Minibinder mutants against a putative Alcanivorax aldolase

The target is the putative 4-hydroxy-4-methyl-2-oxoglutarate aldolase of Alcanivorax borkumensis.

Target sequence: MTFVTCDLCDDNADSVCVVTGLNWLSYGGRDAFGGEIVTVKCFEDNSRVKEHLGTDGKGKVLVVDGGGSLRNALIGDMIAENAVKNGWEGVIIYGACRDVDALAKLDIGVITLGCVPIKSVRRDEGQLNIEITFGGVVFRPGEFVYADNNGIITAPKALV

Starting minibinder sequence: MEEYEKLLRDILKEVRKINPDAKIFLRPPTEVEGKPYVDAILVIRDEKIKKKARKIVEKYKKELKKLNVSVFWWPEEDFKGYENDPDFKEILGE

Predicted structure:
Amino acid sequence: MTFVTCDLCDDNADSVCVVTGLNWLSYGGRDAFGGEIVTVKCFEDNSRVKEHLGTDGKGKVLVVDGGGSLRNALIGDMIAENAVKNGWEGVIIYGACRDVDALAKLDIGVITLGCVPIKSVRRDEGQLNIEITFGGVVFRPGEFVYADNNGIITAPKALV
Amino acid sequence: MEEYEKLLRDILKEVRKINPDAKIFLRPPTEVEGKPYVDAILVIRDEKIKKKARKIVEKYKKELKKLNVSVFWWPEEDFKGYENDPDFKEILGE
């Protein structure tokens, strides 16, 4: 599947929502990815991130509202490797990652606000598959997200 | 007083029956499409009472969902160092 978010916006102006006001960094081996939205809501606890990425992810993107925290990482090399094995297209994290040299070698999208070498604590907290918000956009499970080096957009239905 | 603040005060009051020193801290709410989205940290003494605190909060599950409130349960030890962070506002109980 190939696309450019700029073209998707031009062709679908009435339906796309664009994530704004945030500076995203791409750490994964895929610079462009998209799929059906699956969500996690958490705060400095990667229990639900690990849980979701441990399930079948074919055609899906995990979108994580981690509160924008850069104090500790929600994903590292081991969780991302498992996500690749489970077929996830990518992960978008309103928060931080780590192990960025390893992430760059994996065939998966990883977009976050930055990196920090400290991992989060697992408290078995957080919610799965609820509506989450960041960057002026509501991410709804079952809708679609597309990301590349230009940014992140959502749509109610698949665009590609 | 915001409706989500009233809800959180009610939850705190009930949690304080099993953990008198429990506290709730808010992160700054975000607003999308005219609706606030609220993250709350419920600080409890330790992991031993976490199951009881979860059961109390579960009684308010429908109200929490209606008001877009996410509650995270943290032991006091884990929240140490965050108490003076200006991004966290304490919900004052009675």

Every structure and every effect on binding described here comes from computation, not experiment.

The first mutant, F72N+W73Y, alters strand 4 of the binder, where F72 lies against target K41, C42 and F43, and W73 against target E125. It is predicted to bind slightly less tightly than the starting design, which remains the reference, the best design so far. N72 hydrogen-bonds to the backbone of target G126, and Y73 adds a backbone hydrogen bond to E125. Lost aromatic packing may outweigh these bonds, though the two mutations are not separated.

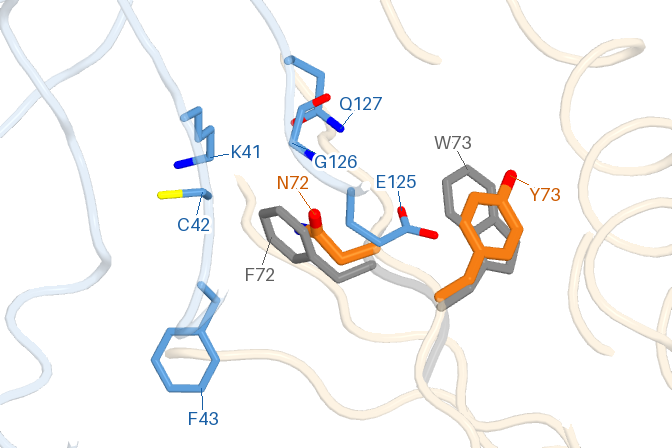
F72N+W73Y, with old side chains in gray, new ones in orange, and target K41, C42, F43, E125, G126 and Q127 in blue. Only one of the repeated predictions is pictured each time, with dashes for its possible hydrogen bonds; only those that persist from model to model count as bonds in the text.

R27V replaces a loop arginine that touches target F43 and hydrogen-bonds to the backbone of target G67. If we introduce it, we can expect steady binding, and the reference stays. Valine still reaches F43, so the arginine's hydrogen bond seems dispensable.

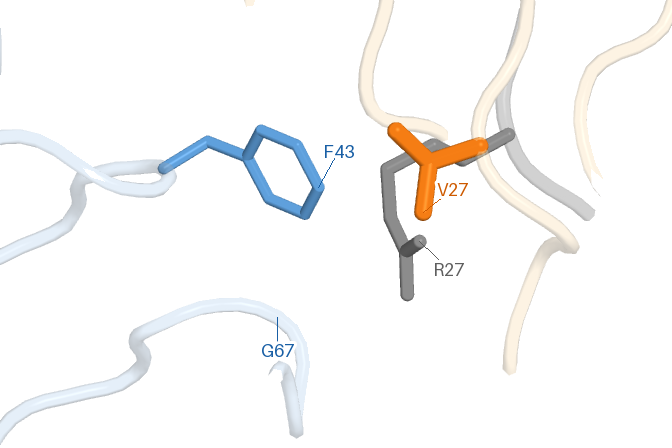
R27V beside target F43 and G67.

W74E changes a strand 4 tryptophan resting on target F43, E44 and R123. In its presence, predicted binding is greatly diminished. The mutant cannot be placed reliably on the target, so its contacts are unknown. Losing a broad ring and bringing an acid near E44 are plausible causes.

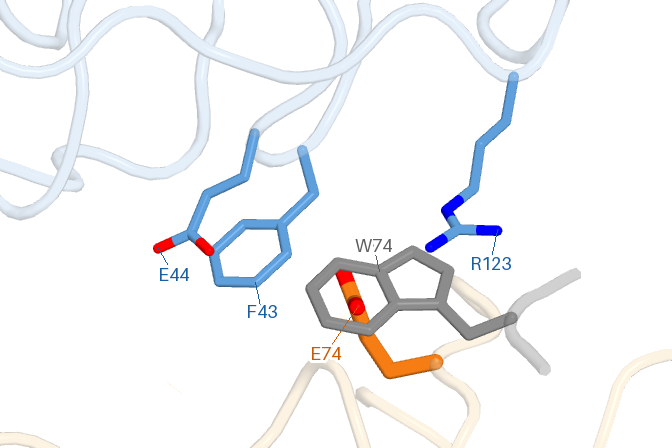
W74E with target F43, E44 and R123.

R27Q+I41F changes the same loop arginine together with binder I41 in strand 3, both of which touch target F43. This pair is predicted to bind less tightly than the reference. Q27 only grazes target F43 and G67, and F41 meets F43 while binder F72 loses it. The added ring may crowd its neighbor, but neither mutation can be blamed alone.

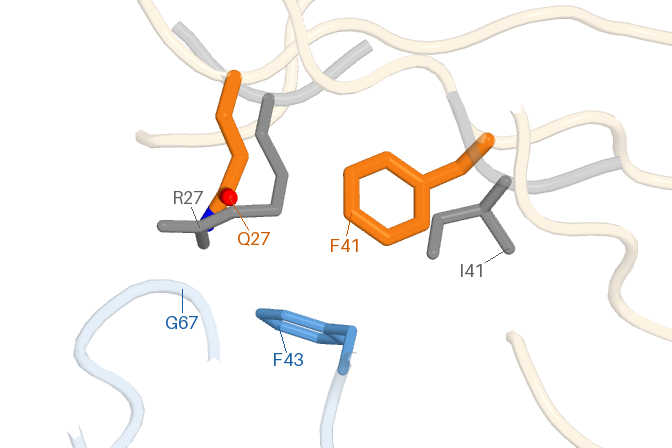
R27Q+I41F near target F43 and G67.

V32H+W73L changes a strand 2 valine lying on target T133, G136 and V138, and the strand 4 tryptophan beside target E125. If we introduce both, we can expect much tighter binding, and this mutant becomes the reference. H32 settles against target V137 and V138, and L73 makes a backbone hydrogen bond to E125. Leucine may let the strand sit better, but Y73 makes that bond too, and each mutation's share of the gain is unknown.

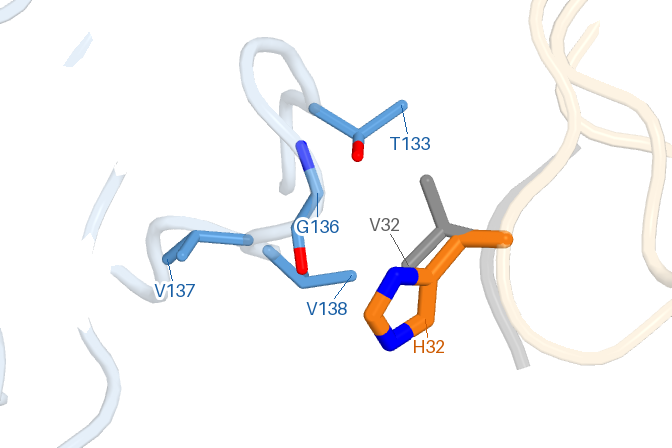
V32H with target T133, G136, V137 and V138.

Y37S shortens a strand 3 tyrosine that leans on target T133. With serine present, modelled binding appears diminished. S37 scarcely reaches target K41 and D65, and probably offers too little to replace the ring's contact.

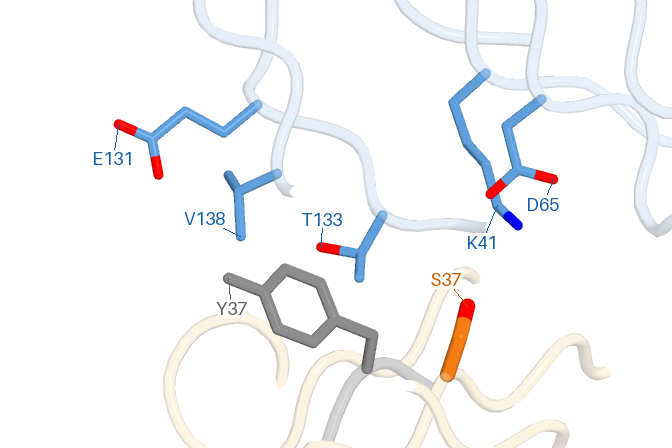
Y37S among target K41, D65, E131, T133 and V138.

R27I+L73N replaces the loop arginine on target F43 and G67 and the strand 4 leucine bonded to target E125. Taken together, these mutations are predicted to loosen binding. I27 keeps only F43, while N73 retains the backbone bond and adds further hydrogen bonding and packing with E125. Binder D39 now sits near target D65, a possible repulsion, but the contacts give no clear cause.

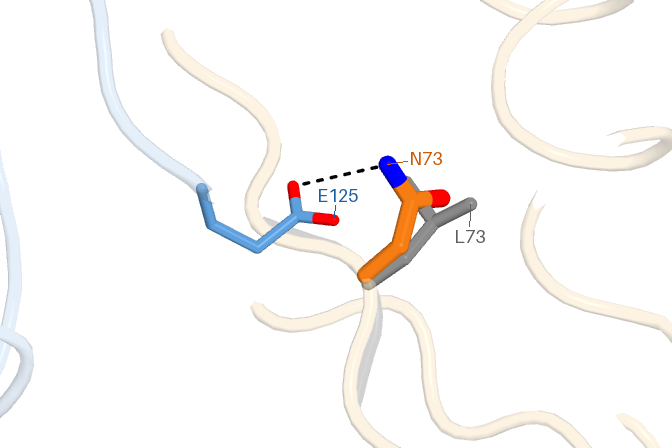
L73N beside target E125.

S70F replaces a strand 4 serine that touches target K41 and hydrogen-bonds to target Q127. If we introduce it, we can expect slightly tighter binding, and it is carried into the reference. The ring gives up the hydrogen bond and lies against target K41 and I130, suggesting that covering nonpolar surface is worth more here.

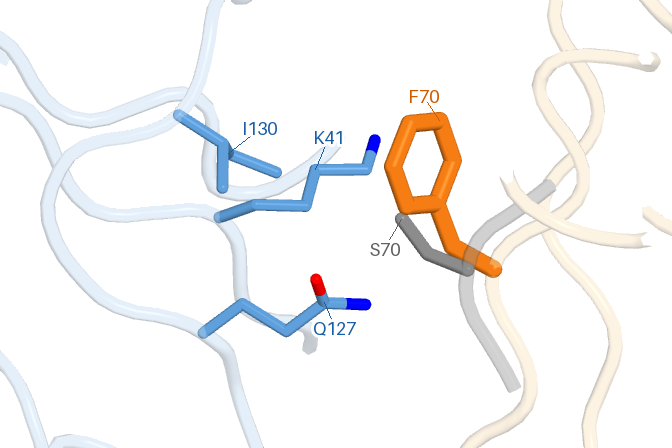
S70F with target K41, Q127 and I130.

Y37V removes the strand 3 tyrosine, which in this reference contacts target K41, I132 and T133 and hydrogen-bonds to target D65 and the T133 backbone. In its presence, computed binding is diminished. Valine only brushes K41 and T133, and is probably too short to fill the site, with no polar group to compensate.

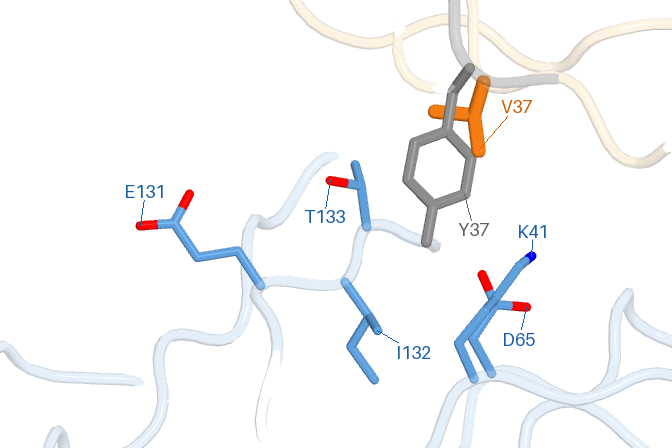
Y37V among target K41, D65, I132 and T133.

Y37D puts an acid in place of that same tyrosine and its contacts. Taken alone, it is predicted to bind about as tightly as the reference, which keeps Y37. D37 forms a salt bridge with target K41, though it lies close to the like charge of target D65. That bridge may supply the compensation that serine and valine lack.

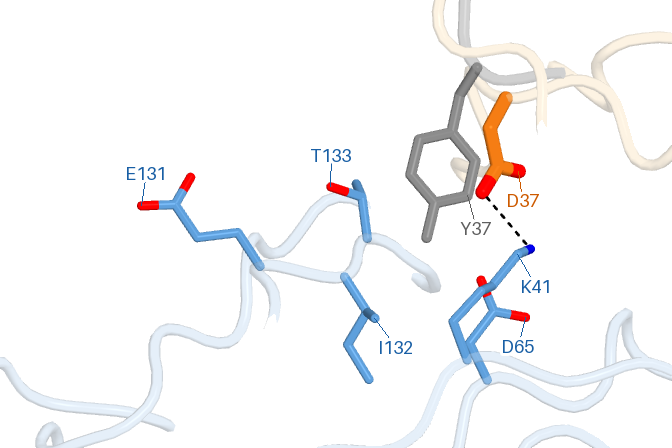
Y37D among target K41, D65, I132 and T133.

W74E is now made in the current reference, where the tryptophan still covers target F43, E44 and R123. If we introduce it here, we can expect much looser binding. E74 forms a salt bridge with R123 but sits near the negative E44, and binder L73 loses its backbone bond to target E125. An ion pair seems a poor substitute for the ring's packing.

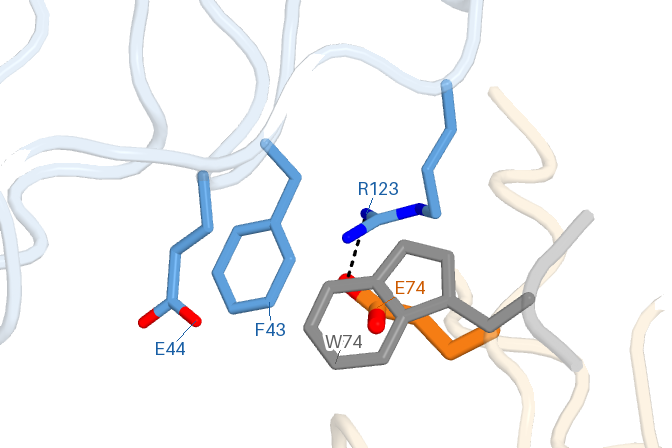
W74E in the current reference, with target F43, E44 and R123.

E31Y changes a strand 2 glutamate in only faint contact with target T133. In its presence, predicted binding appears unaffected, and the mutation is not kept. Y31 finds no lasting partner on the target, so this position probably lies outside the working interface.

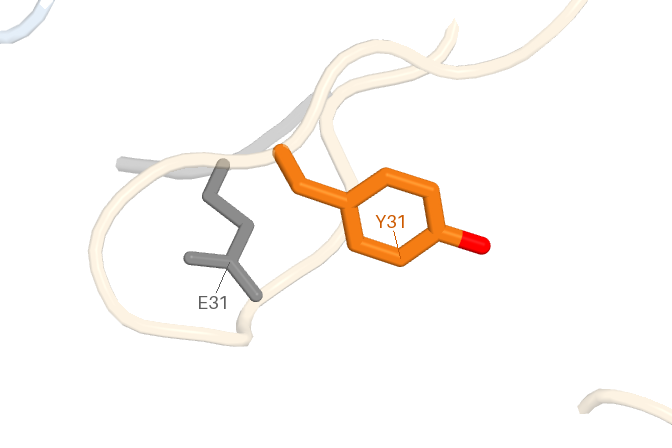
E31Y, with no target residue near enough to draw.

F70Q replaces the strand 4 ring that covers target K41 and I130. On its own, this mutant is modelled to bind less tightly than the reference. Glutamine keeps K41 and restores the hydrogen bond to target Q127, but leaves I130. As with serine, the polar bond seems worth less than the hydrophobic contact.

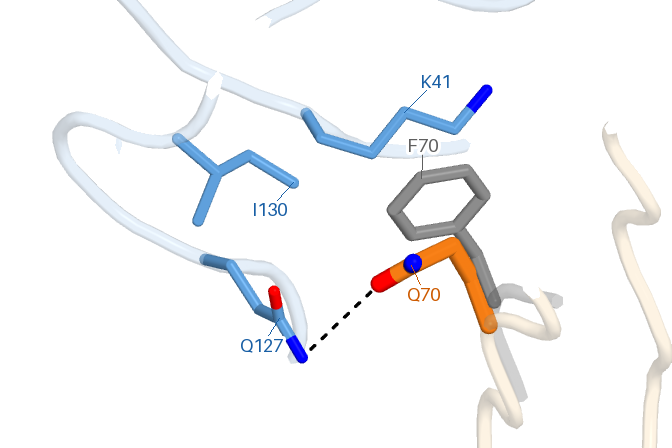
F70Q with target K41, Q127 and I130.

V71H alters a strand 4 valine that just skims target E125. If we introduce it, we can expect steady binding, and the reference stands. Histidine has equally little contact with E125, which likely explains the indifference.

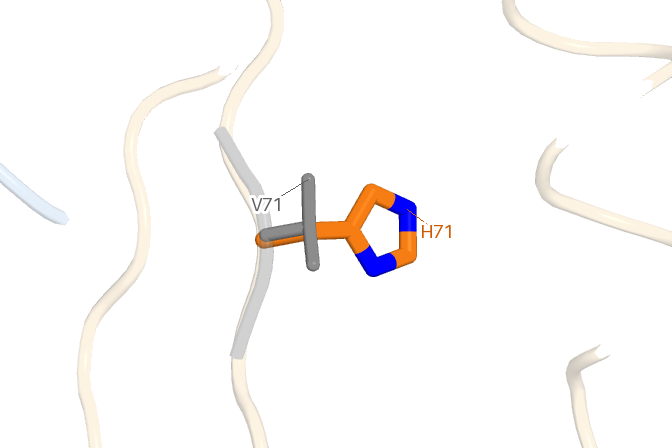
V71H, with no target residue within drawing range.

F72Q removes the strand 4 phenylalanine seated on target K41, C42 and F43. With glutamine present, predicted binding is diminished. Q72 instead hydrogen-bonds to target Q127 and the backbone of target G126. This single mutation supports what F72N+W73Y suggests, that polar bonds do not repay the loss of this ring.

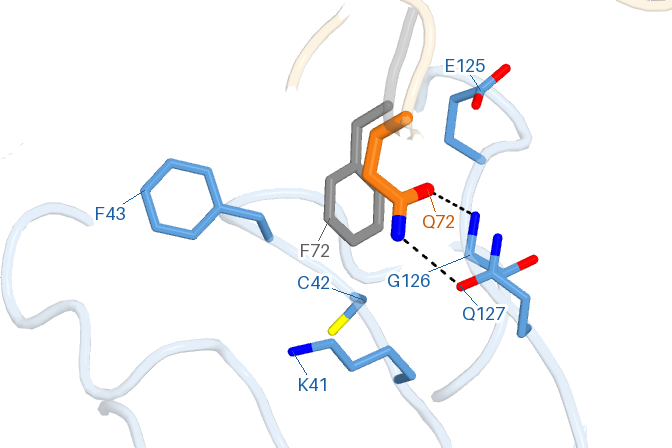
F72Q with target K41, C42, F43, G126 and Q127.

K50H changes a helix 2 lysine that lies along target E125, forms a salt bridge with it and hydrogen-bonds to the backbone of target R123. Taken alone, it is predicted to bind slightly more tightly, and it becomes the reference. H50 hydrogen-bonds to E125, and binder L73 now presses against that glutamate too. A snugger local fit may offset the lost salt bridge.

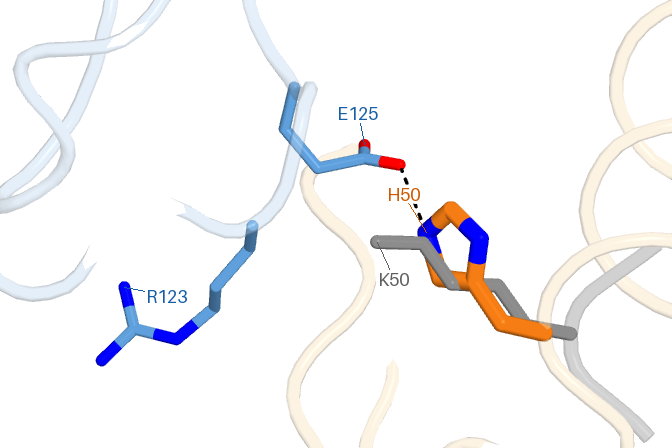
K50H beside target R123 and E125.

R27V+H32F replaces the loop arginine on target F43 and G67, and the strand 2 histidine, which now hydrogen-bonds to target T133 and touches target V138. If we introduce both, we can expect little change in binding, and neither is kept. V27 holds F43, and F32 covers target T133, G136 and V138. Binder E33 loses its salt bridge to target R140 while binder D87 gains one to target R71, so gains and losses may cancel.

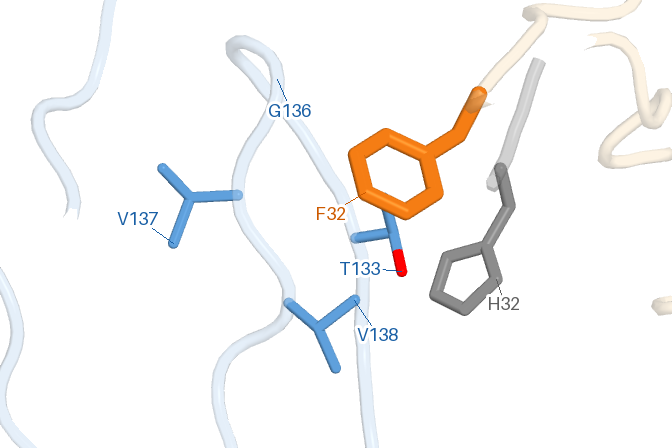
H32F with target T133, G136, V137 and V138, the old binder laid onto the new pose.

P75A replaces a strand 4 proline that hardly meets target R123. In its presence, computed binding appears unaffected, and proline stays. Alanine makes no persistent contact with the target, consistent with a peripheral position.

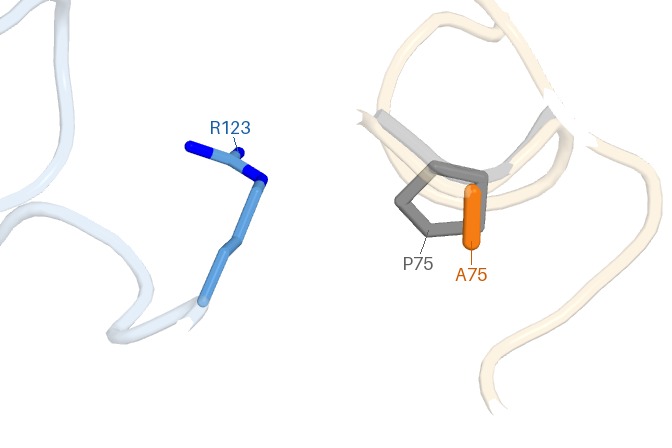
P75A near target R123.

W74Y puts a smaller aromatic in place of the tryptophan spanning target F43, E44 and R123. By itself, it is predicted to bind less tightly than the reference. Y74 keeps F43 and hydrogen-bonds to E44 but no longer covers R123, and binder Y82 loses its own hydrogen bond to E44. The site seems to need the breadth of tryptophan.

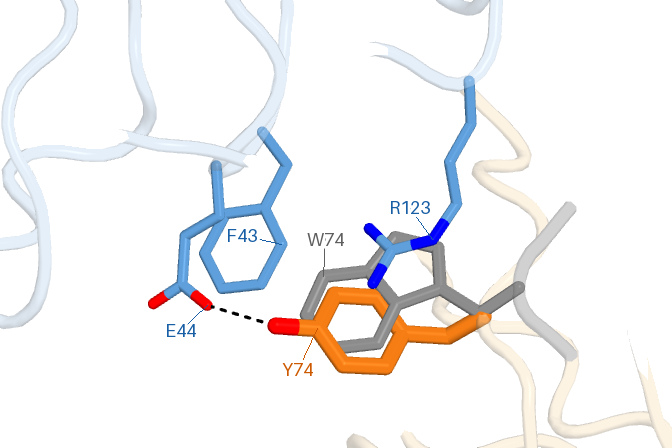
W74Y with target F43, E44 and R123.

The best design overall carries V32H+K50H+S70F+W73L. It is predicted to bind much more tightly than the start, and its interface is modelled with confidence.

Final sequence: MEEYEKLLRDILKEVRKINPDAKIFLRPPTEHEGKPYVDAILVIRDEKIHKKARKIVEKYKKELKKLNVFVFLWPEEDFKGYENDPDFKEILGE

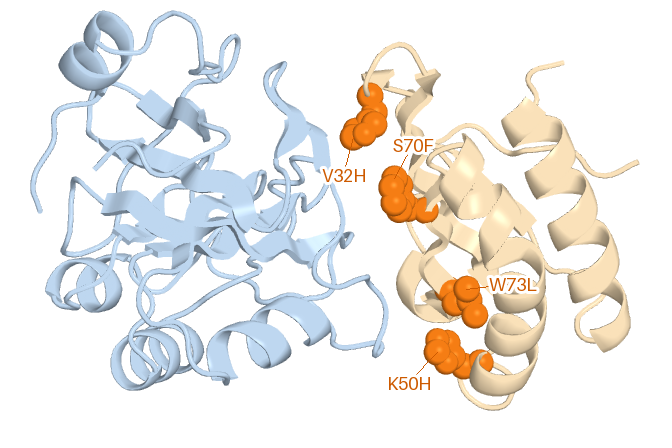
The final complex, with the target in pale blue, the binder in pale orange and side chains that differ from the start as orange spheres.

The predictions favor a binder whose strand 4 presents large aromatic side chains: W74 across target F43, E44 and R123, F72 on target K41, C42 and F43, and F70 reaching target I130. They favor histidine at binder position 32 together with leucine at 73, a large gain seen only as a pair, and slightly prefer histidine to lysine at 50, beside target E125. Binder position 37 suits either tyrosine or an aspartate that pairs with target K41. Binder positions 31, 71 and 75 tolerate the substitutions tried, and 27 accepts valine.

Above all, the predictions disfavor glutamate at binder position 74, where even tyrosine falls short. They also weigh against serine or valine at 37, the pairs R27Q+I41F and R27I+L73N, and trading the rings at 70 or 72 for polar side chains, even ones that make new hydrogen bonds.